Designing a minibinder for Cyanovirin-N

The target is Cyanovirin-N from Morchella.

Target sequence: MAGGGFSESSRNIHLVDGHRLRAECRNERGDYQASELNLNTCIGNLNGYLAWDTPNFSQTSQNIRLVENGTKIEATLLQVSGHHSAPQGIYLNDRIVNRNGCLHFIPHNEIR

Starting binder: SREERIEDLIERIGRLMVVLVELIEELEAYADSSDPEDKVYVRRLKELIKRIIRHIRQNMRRLRRVIREQ

The predicted pose of the binder on its target:
């Protein structure tokens, strides 16, 4: 599903503890409800590359932040060399959607 | 836009290719060691390489789909 992820129907988008994505997401009744998604369940660090369908990115990340109005996570990532990468980004709308007021991760096997 | 999706996928594939080359070079540096700790490290490097290749394939399939959406 290209475009139109969670961000266009959500507000107050922020991170807690570097990996807990929080937002107020619009439900089918038109009301905004609080929702949280643990990004460590769906984003990981593959030697300096932020990867979907991989867990625990924050455990090997520094300087984690949301940018571009809450649509992009940036971080510096530990590599096997022992060095951290330059800042790397991943766009949350690629795989995070709002389903009736709830943030939801779309696994690889559910992308057409 | 379609063009933005294409550019993003190309950039992601490029970054994955850089990581792949770095892992292959690291693997080559340790390939002939008999040290048990280095053998564990080599196995970890091989697993990472397999994961990177899987992600490249996934992104290539996505790119081909976006191109076909014409």

All structures and binding effects here are computed predictions; none is measured.

Q: The binder's D8, in helix 1, lies near the target's like-charged D94, and its L48, in helix 2, grazes target L46 and V80. How does D8R+L48M alter the interaction?

A: The predicted interaction is enhanced, and this variant becomes the baseline. The pose shifts, and M48 packs against target L46, N47 and V80, while R8 only skims target D94. Better packing and relief of repulsion may both contribute.

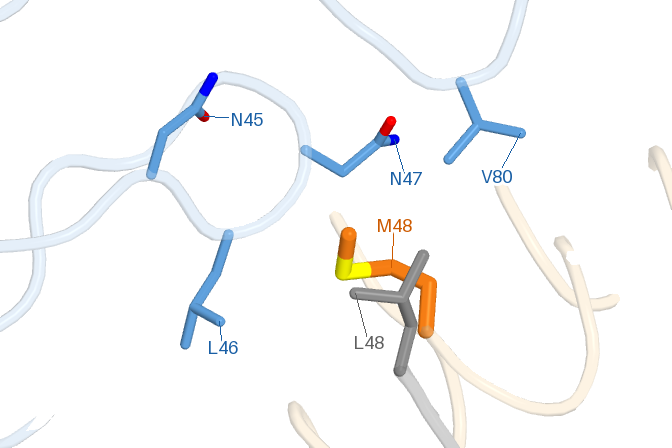
L48M beside target L46, N47 and V80, with the old side chain gray, the new one orange and target residues blue. The close-ups each come from a single predicted structure, whose polar contacts are dashed; the text goes by what most predictions agree on, which may be fewer bonds.

Q: In helix 2, R51 rests on target L46 and Q58 brushes target H108. Does R51Y+Q58R reduce binding?

A: Yes, predicted binding falls sharply. Y51 adds target T54 and R58 packs against target H108, but binder H55 loses T54. The tyrosine may displace its neighbour.

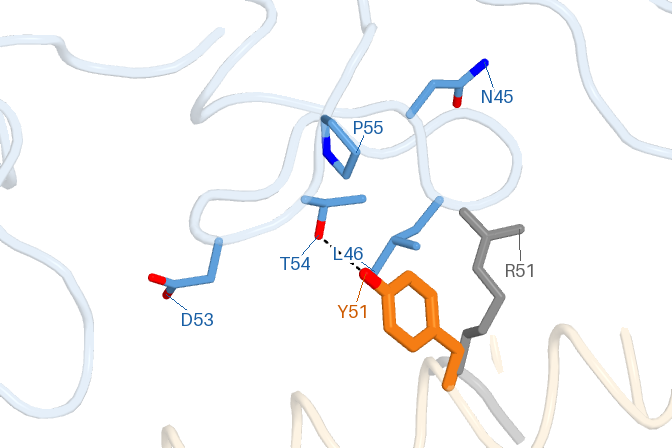
R51Y near target L46 and T54.

Q: In helix 1, E4 has no steady contact, R15 lies against target Y49, and L23 against target N47. Is E4R+R15Q+L23F beneficial, detrimental or neutral?

A: Strongly detrimental in the prediction. No reliable bound arrangement emerges, so contacts cannot identify a cause.

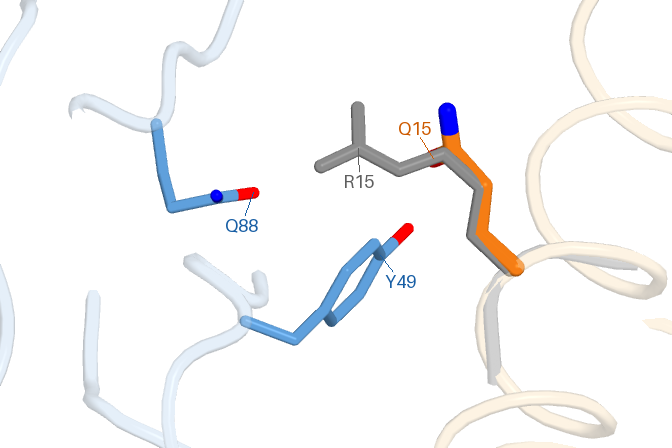
R15Q near target Y49, with the variant laid onto the baseline pose.

Q: R12, in helix 1, grazes target Y49, and R51 rests on target L46. What is the binding consequence of R12K+R51Y?

A: Reduced predicted binding. K12 packs against target Y49 and Y51 reaches target T54, but binder Y41 loses target V80 and S81, and binder M48 loses L46. Both Y51 variants fall behind, which suggests a poor fit for the ring, though neither isolates it.

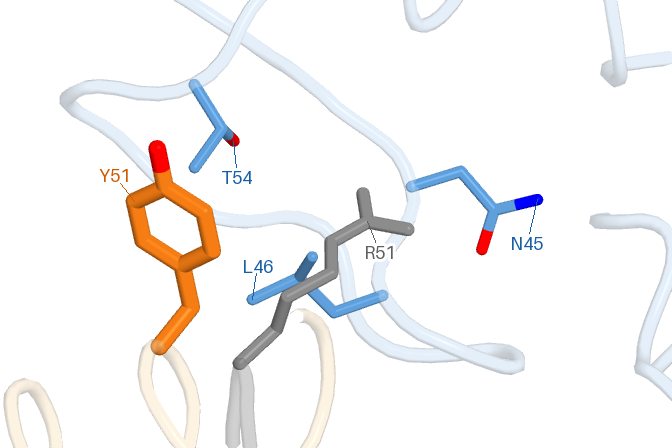
R51Y beside target N45, L46 and T54.

Q: R8 skims target D94, L16 meets target Y49, Y41 covers target V80 and S81, and E69 has no steady partner. R8K+L16Y+Y41R+E69Q: good idea or bad for binding?

A: Bad, by prediction; binding drops steeply, with no trustworthy pose. Putting a charge against the target's nonpolar V80 is one possible cause among several.

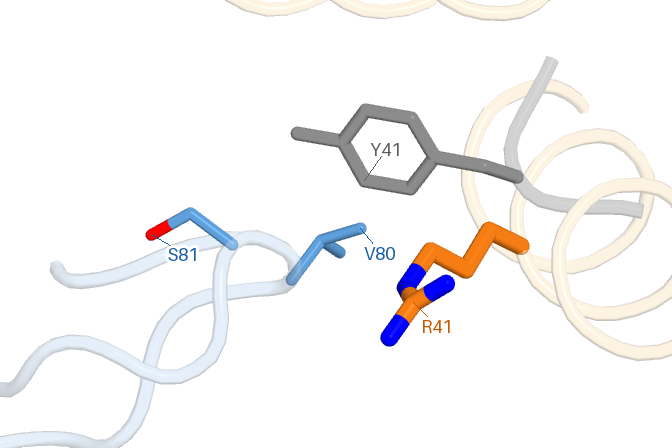
Y41R near target V80 and S81.

Q: R15 lies against target Y49, and nearby V19 grazes target L46, N47 and Y49. In helix 2, R62 touches target I111 near the like-charged target R95. How does R15N+V19A+R62D alter the interaction?

A: The modelled interaction is enhanced, making this the baseline. N15 and A19 both pack against target Y49, while D62 skims target H108 and I111. Binder R8 gains target Y91, L16 moves from target Y49 to L46, and Q58 hydrogen-bonds to target D53. Smaller side chains and less repulsion may let the helices settle.

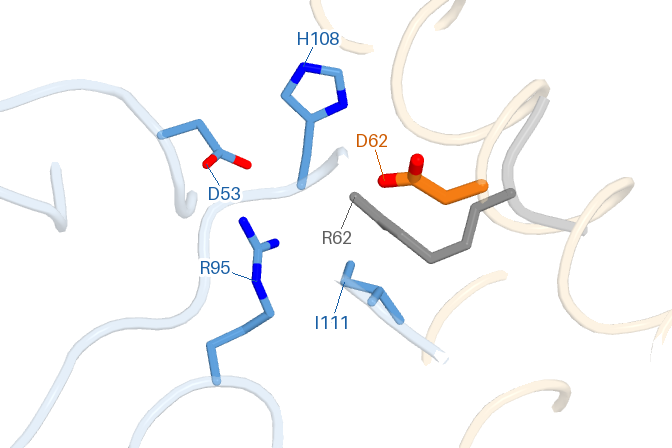
R62D among target R95, H108 and I111.

Q: M48 fits against target L46, N47 and V80, and E69, at the end of helix 2, brushes target R112. Does M48Q+E69F reduce binding?

A: Yes, the prediction is for weaker binding. Q48 keeps only target V80, F69 finds no partner, and binder L45 loses V80. A polar amide probably suits this largely nonpolar patch less than methionine does.

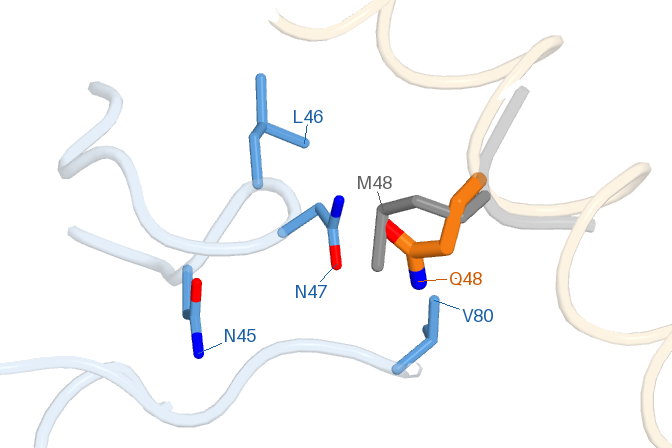
M48Q beside target L46, N47 and V80.

Q: N15 meets target Y49, Y41 covers target V80 and S81, Q58 engages target D53 and H108, and V66 grazes target I111. Which label fits N15Y+Y41I+Q58N+V66W?

A: Detrimental, with a large predicted loss. Y15 retains target Y49, but I41 hardly reaches target V80, N58 loses target D53, and W66 only brushes the target's N-terminus. Shorter side chains at 41 and 58 may lack the necessary reach.

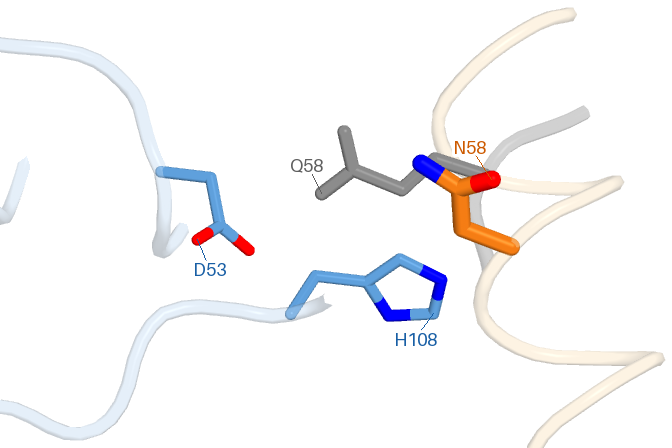
Q58N near target D53 and H108.

Q: V18 grazes target Y49, L45 presses on target V80, and D62 skims target H108 and I111. What does V18E+L45T+D62E mean for binding?

A: Reduced binding is predicted. E62 forms a salt bridge with target R95, but E18 has no steady contact, T45 nearly leaves target V80, and binder Q58 loses target D53. The new charge pair apparently cannot offset those losses.

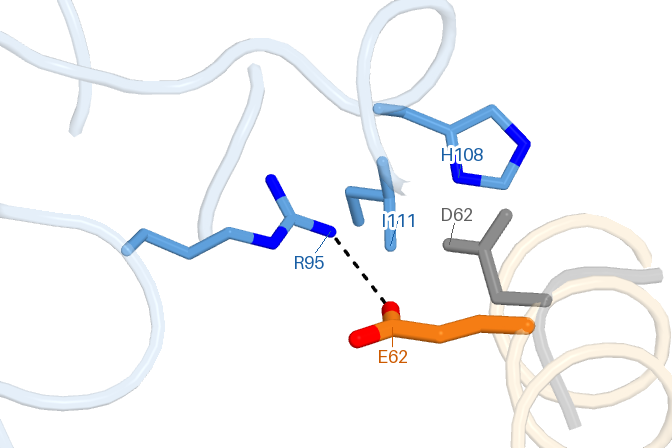
D62E near target R95, H108 and I111.

Q: Along helix 2, R44, R61 and E69 brush target V80, H108 and R112 respectively, and Q58 hydrogen-bonds to target D53. R44F+Q58E+R61E+E69Q: good idea or bad?

A: Bad; predicted binding drops. F44 and E61 remain marginal, Q69 loses contact, and binder Y41 leaves target V80 and S81. E58 puts a negative charge beside target D53, probably replacing attraction with repulsion.

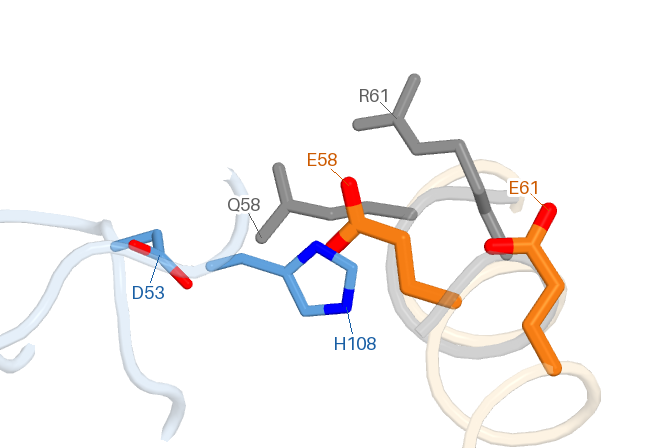
Q58E+R61E near target D53 and H108.

Q: E4 has no steady contact, R44 brushes target V80, and D62 skims target H108 and I111. H55, in helix 2, packs against target L46 and T54 and hydrogen-bonds to the target W52 backbone. How does E4L+R44N+H55R+D62I alter the interaction?

A: The predicted interaction is essentially unaltered, and the baseline stays. R55 hydrogen-bonds to target T54 and the D53 backbone, and I62 packs against target H108 and I111. Binder R51 and Q58 each lose a hydrogen bond, so gains and losses may cancel.

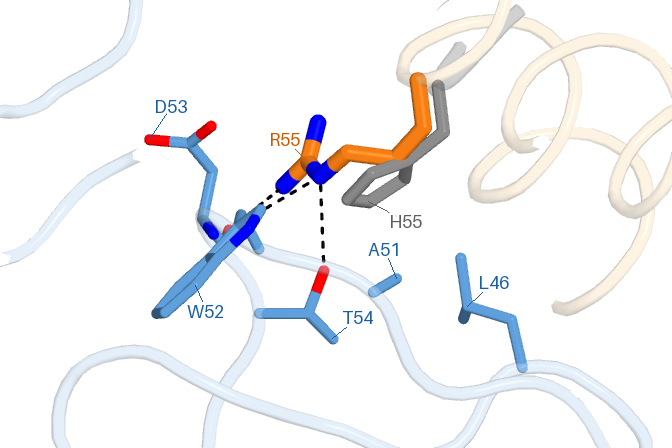
H55R among target L46, W52, D53 and T54.

Q: R5 brushes target R112, R8 lies on target Y91 and now forms a salt bridge with target D94, and M48 fits against target L46, N47 and V80. Does R5W+R8K+M48F reduce binding?

A: Yes, greatly, in the model. W5 has no steady contact, yet K8 keeps the salt bridge and F48 keeps all three partners. Binder R51 and H55 rearrange around target T54, but the contacts do not explain so large a loss.

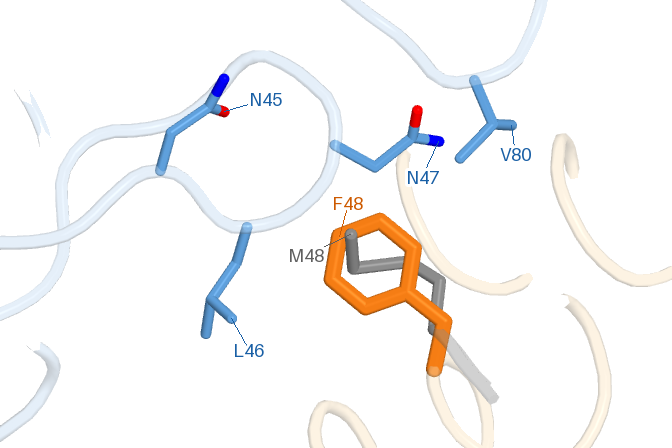
M48F against target L46, N47 and V80.

Q: L23 touches target N47, and R44 brushes target V80. Is L23E+R44K beneficial, detrimental or neutral?

A: Detrimental, as predicted binding weakens. E23 reaches target N47 and V80, while K44 has no steady contact. Helix 1 gains hydrogen bonds to target N47, but binder Y41 loses V80 and S81. A carboxylate may be a poor replacement for the ring beside that valine.

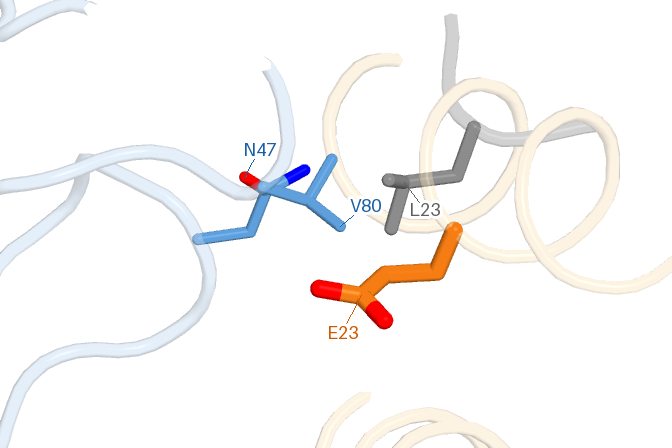
L23E beside target N47 and V80.

Q: R5 brushes target R112, R44 target V80, and I52 target L46 and N47, while Q58 hydrogen-bonds to target D53. What is the binding consequence of R5K+R44K+I52A+Q58I?

A: Much reduced predicted binding. Neither lysine makes steady contact, A52 hardly reaches target L46, and I58 keeps only target H108. Binder Y41 and M48 also lose packing, suggesting that helix 2 sits less snugly.

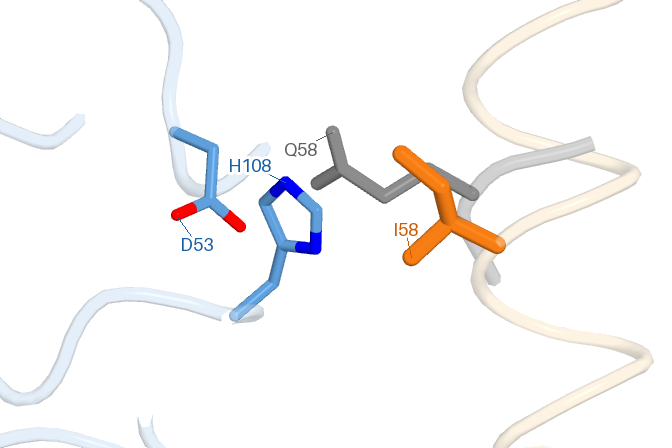
Q58I near target D53 and H108.

Q: Q58 engages target D53 and H108, and D62 skims target H108 and I111. Q58W+D62Y: good idea or bad?

A: Neither, really. Predicted binding holds steady and the baseline stays. W58 packs against both of glutamine's partners and hydrogen-bonds to target H108, while Y62 rests on target I111. Tryptophan may be tolerated because it preserves both reach and hydrogen bonding.

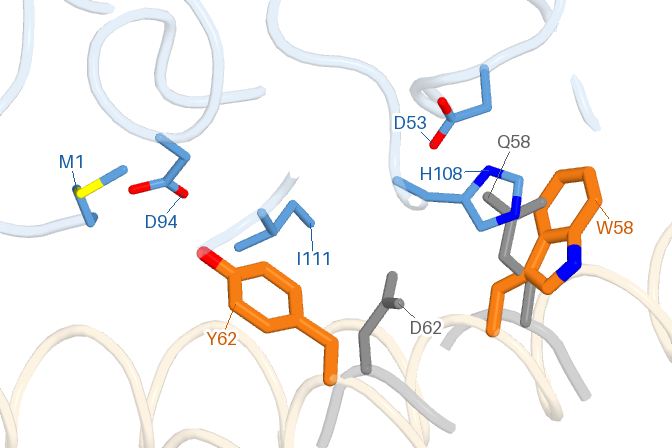
Q58W+D62Y among target D53, H108 and I111.

Q: R12 grazes target W52 and D94, and H55 contacts target L46, W52 and T54. How does R12A+H55E alter the interaction?

A: The computed interaction is about the same, so the baseline remains. A12 has no steady contact, and E55 packs against target L46 and A51 despite the nearby negative target D53. Position 55 seems to accept either charge, perhaps because each side chain still reaches L46.

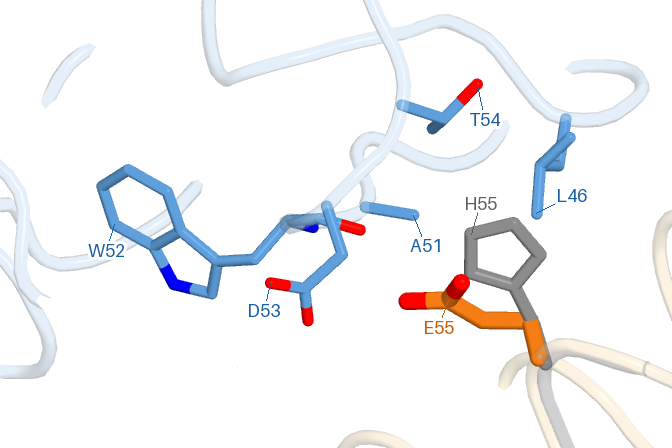
H55E near target L46, A51 and D53.

Q: R8 engages target Y91 and D94, and M48 fits against target L46, N47 and V80. Does R8F+M48A reduce binding?

A: Yes, severely in the prediction, which yields no dependable pose. Phenylalanine cannot form the salt bridge and alanine offers little packing, so either could be responsible.

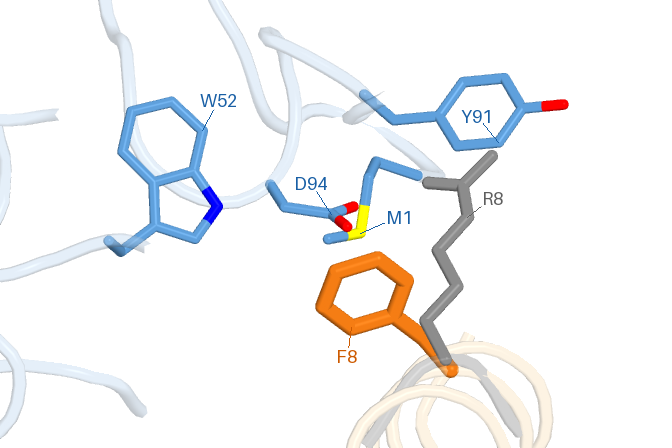
R8F near target Y91 and D94, with the variant laid onto the baseline pose.

Q: R12 grazes target W52 and D94, N15 meets target Y49, V18 brushes the same ring, and S33 sits in the binder's loop without steady contact. Which label fits R12M+N15L+V18H+S33A?

A: Beneficial in the prediction, and this becomes the baseline. L15 packs against target Y49, H18 skims it, M12 brushes target L50, and A33 stays clear. Binder D62 and R65 gain packing on target H108 and N109 respectively. Leucine plausibly suits the aromatic ring, although its contribution is not isolated.

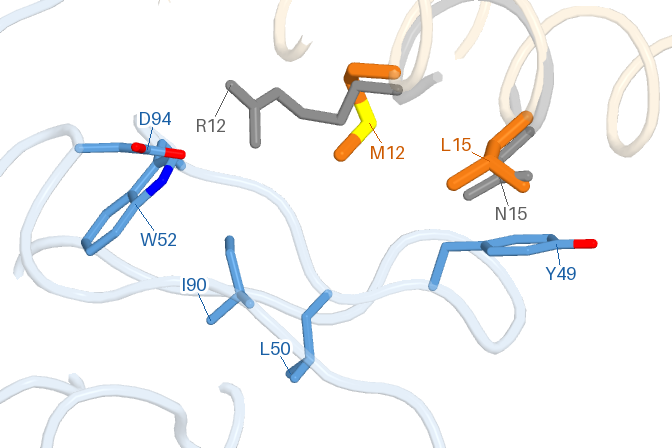
R12M+N15L near target Y49, L50, W52 and D94.

Q: L15 rests on target Y49, while Y30 in helix 1 and K46 in helix 2 have no steady target contacts. What does L15N+Y30V+K46I mean for binding?

A: Greatly reduced predicted binding, with no credible pose. An earlier baseline accommodated N15, so asparagine may not be the whole explanation. The other substitutions might disturb the binder's own fold.

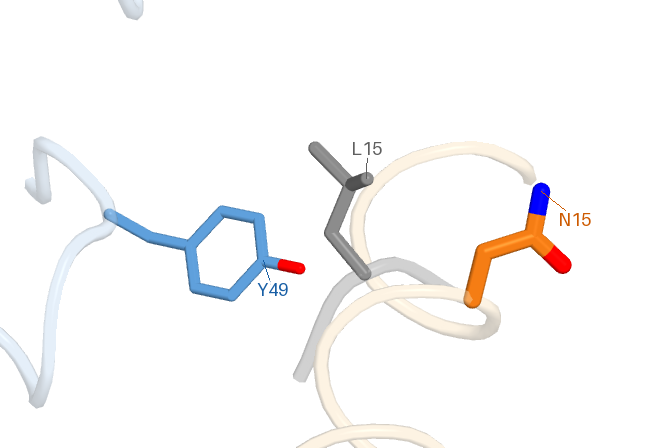
L15N near target Y49, with the variant laid onto the baseline pose.

Q: Which design is best overall?

A: The one carrying D8R+R12M+R15L+V18H+V19A+S33A+L48M+R62D. It is predicted to bind far better than the start, with a confidently modelled interface.

Final binder: SREERIERLIEMIGLLMHALVELIEELEAYADASDPEDKVYVRRLKEMIKRIIRHIRQNMRDLRRVIREQ

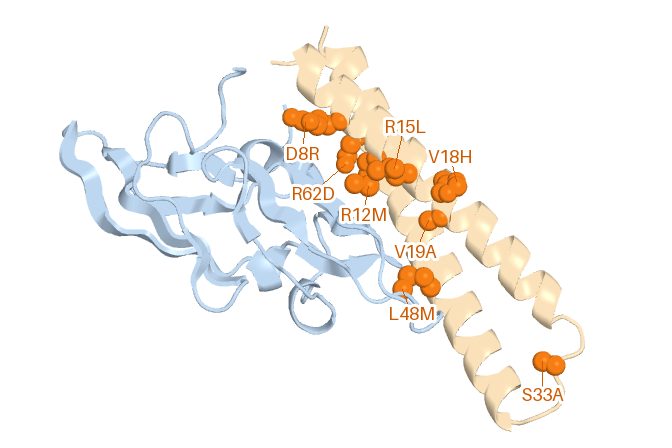
The final complex, with the target pale blue, the binder pale orange and side chains that differ from the start as orange spheres.

Q: What does this target want from a binder?

A: Since substitutions come in groups, individual preferences are inferences. The predictions favor flexible, nonpolar M48 against target L46, N47 and V80, supported by binder L16 on L46, L23 on N47, L45 on V80, and aromatic Y41 across V80 and S81. They favor leucine at binder position 15 and small alanine at 19 against target Y49, and arginine at 8 to cover target Y91 and pair with D94.

Further along helix 2, they favor R51 for packing on target L46 and hydrogen bonding to T54, and glutamine or tryptophan at 58 beside target H108. Binder D62 and R65 add hydrogen bonds to H108, though positions 55 and 62 tolerate varied chemistry.

The predictions argue against like charges at binder position 8 facing target D94, at 58 facing D53 and at 62 facing R95. They also discourage tyrosine at 51, shorter side chains at 41, 45 or 58, and polar, tiny or aromatic replacements for M48. New contacts elsewhere seldom make up for loosening the packing around target L46 and V80.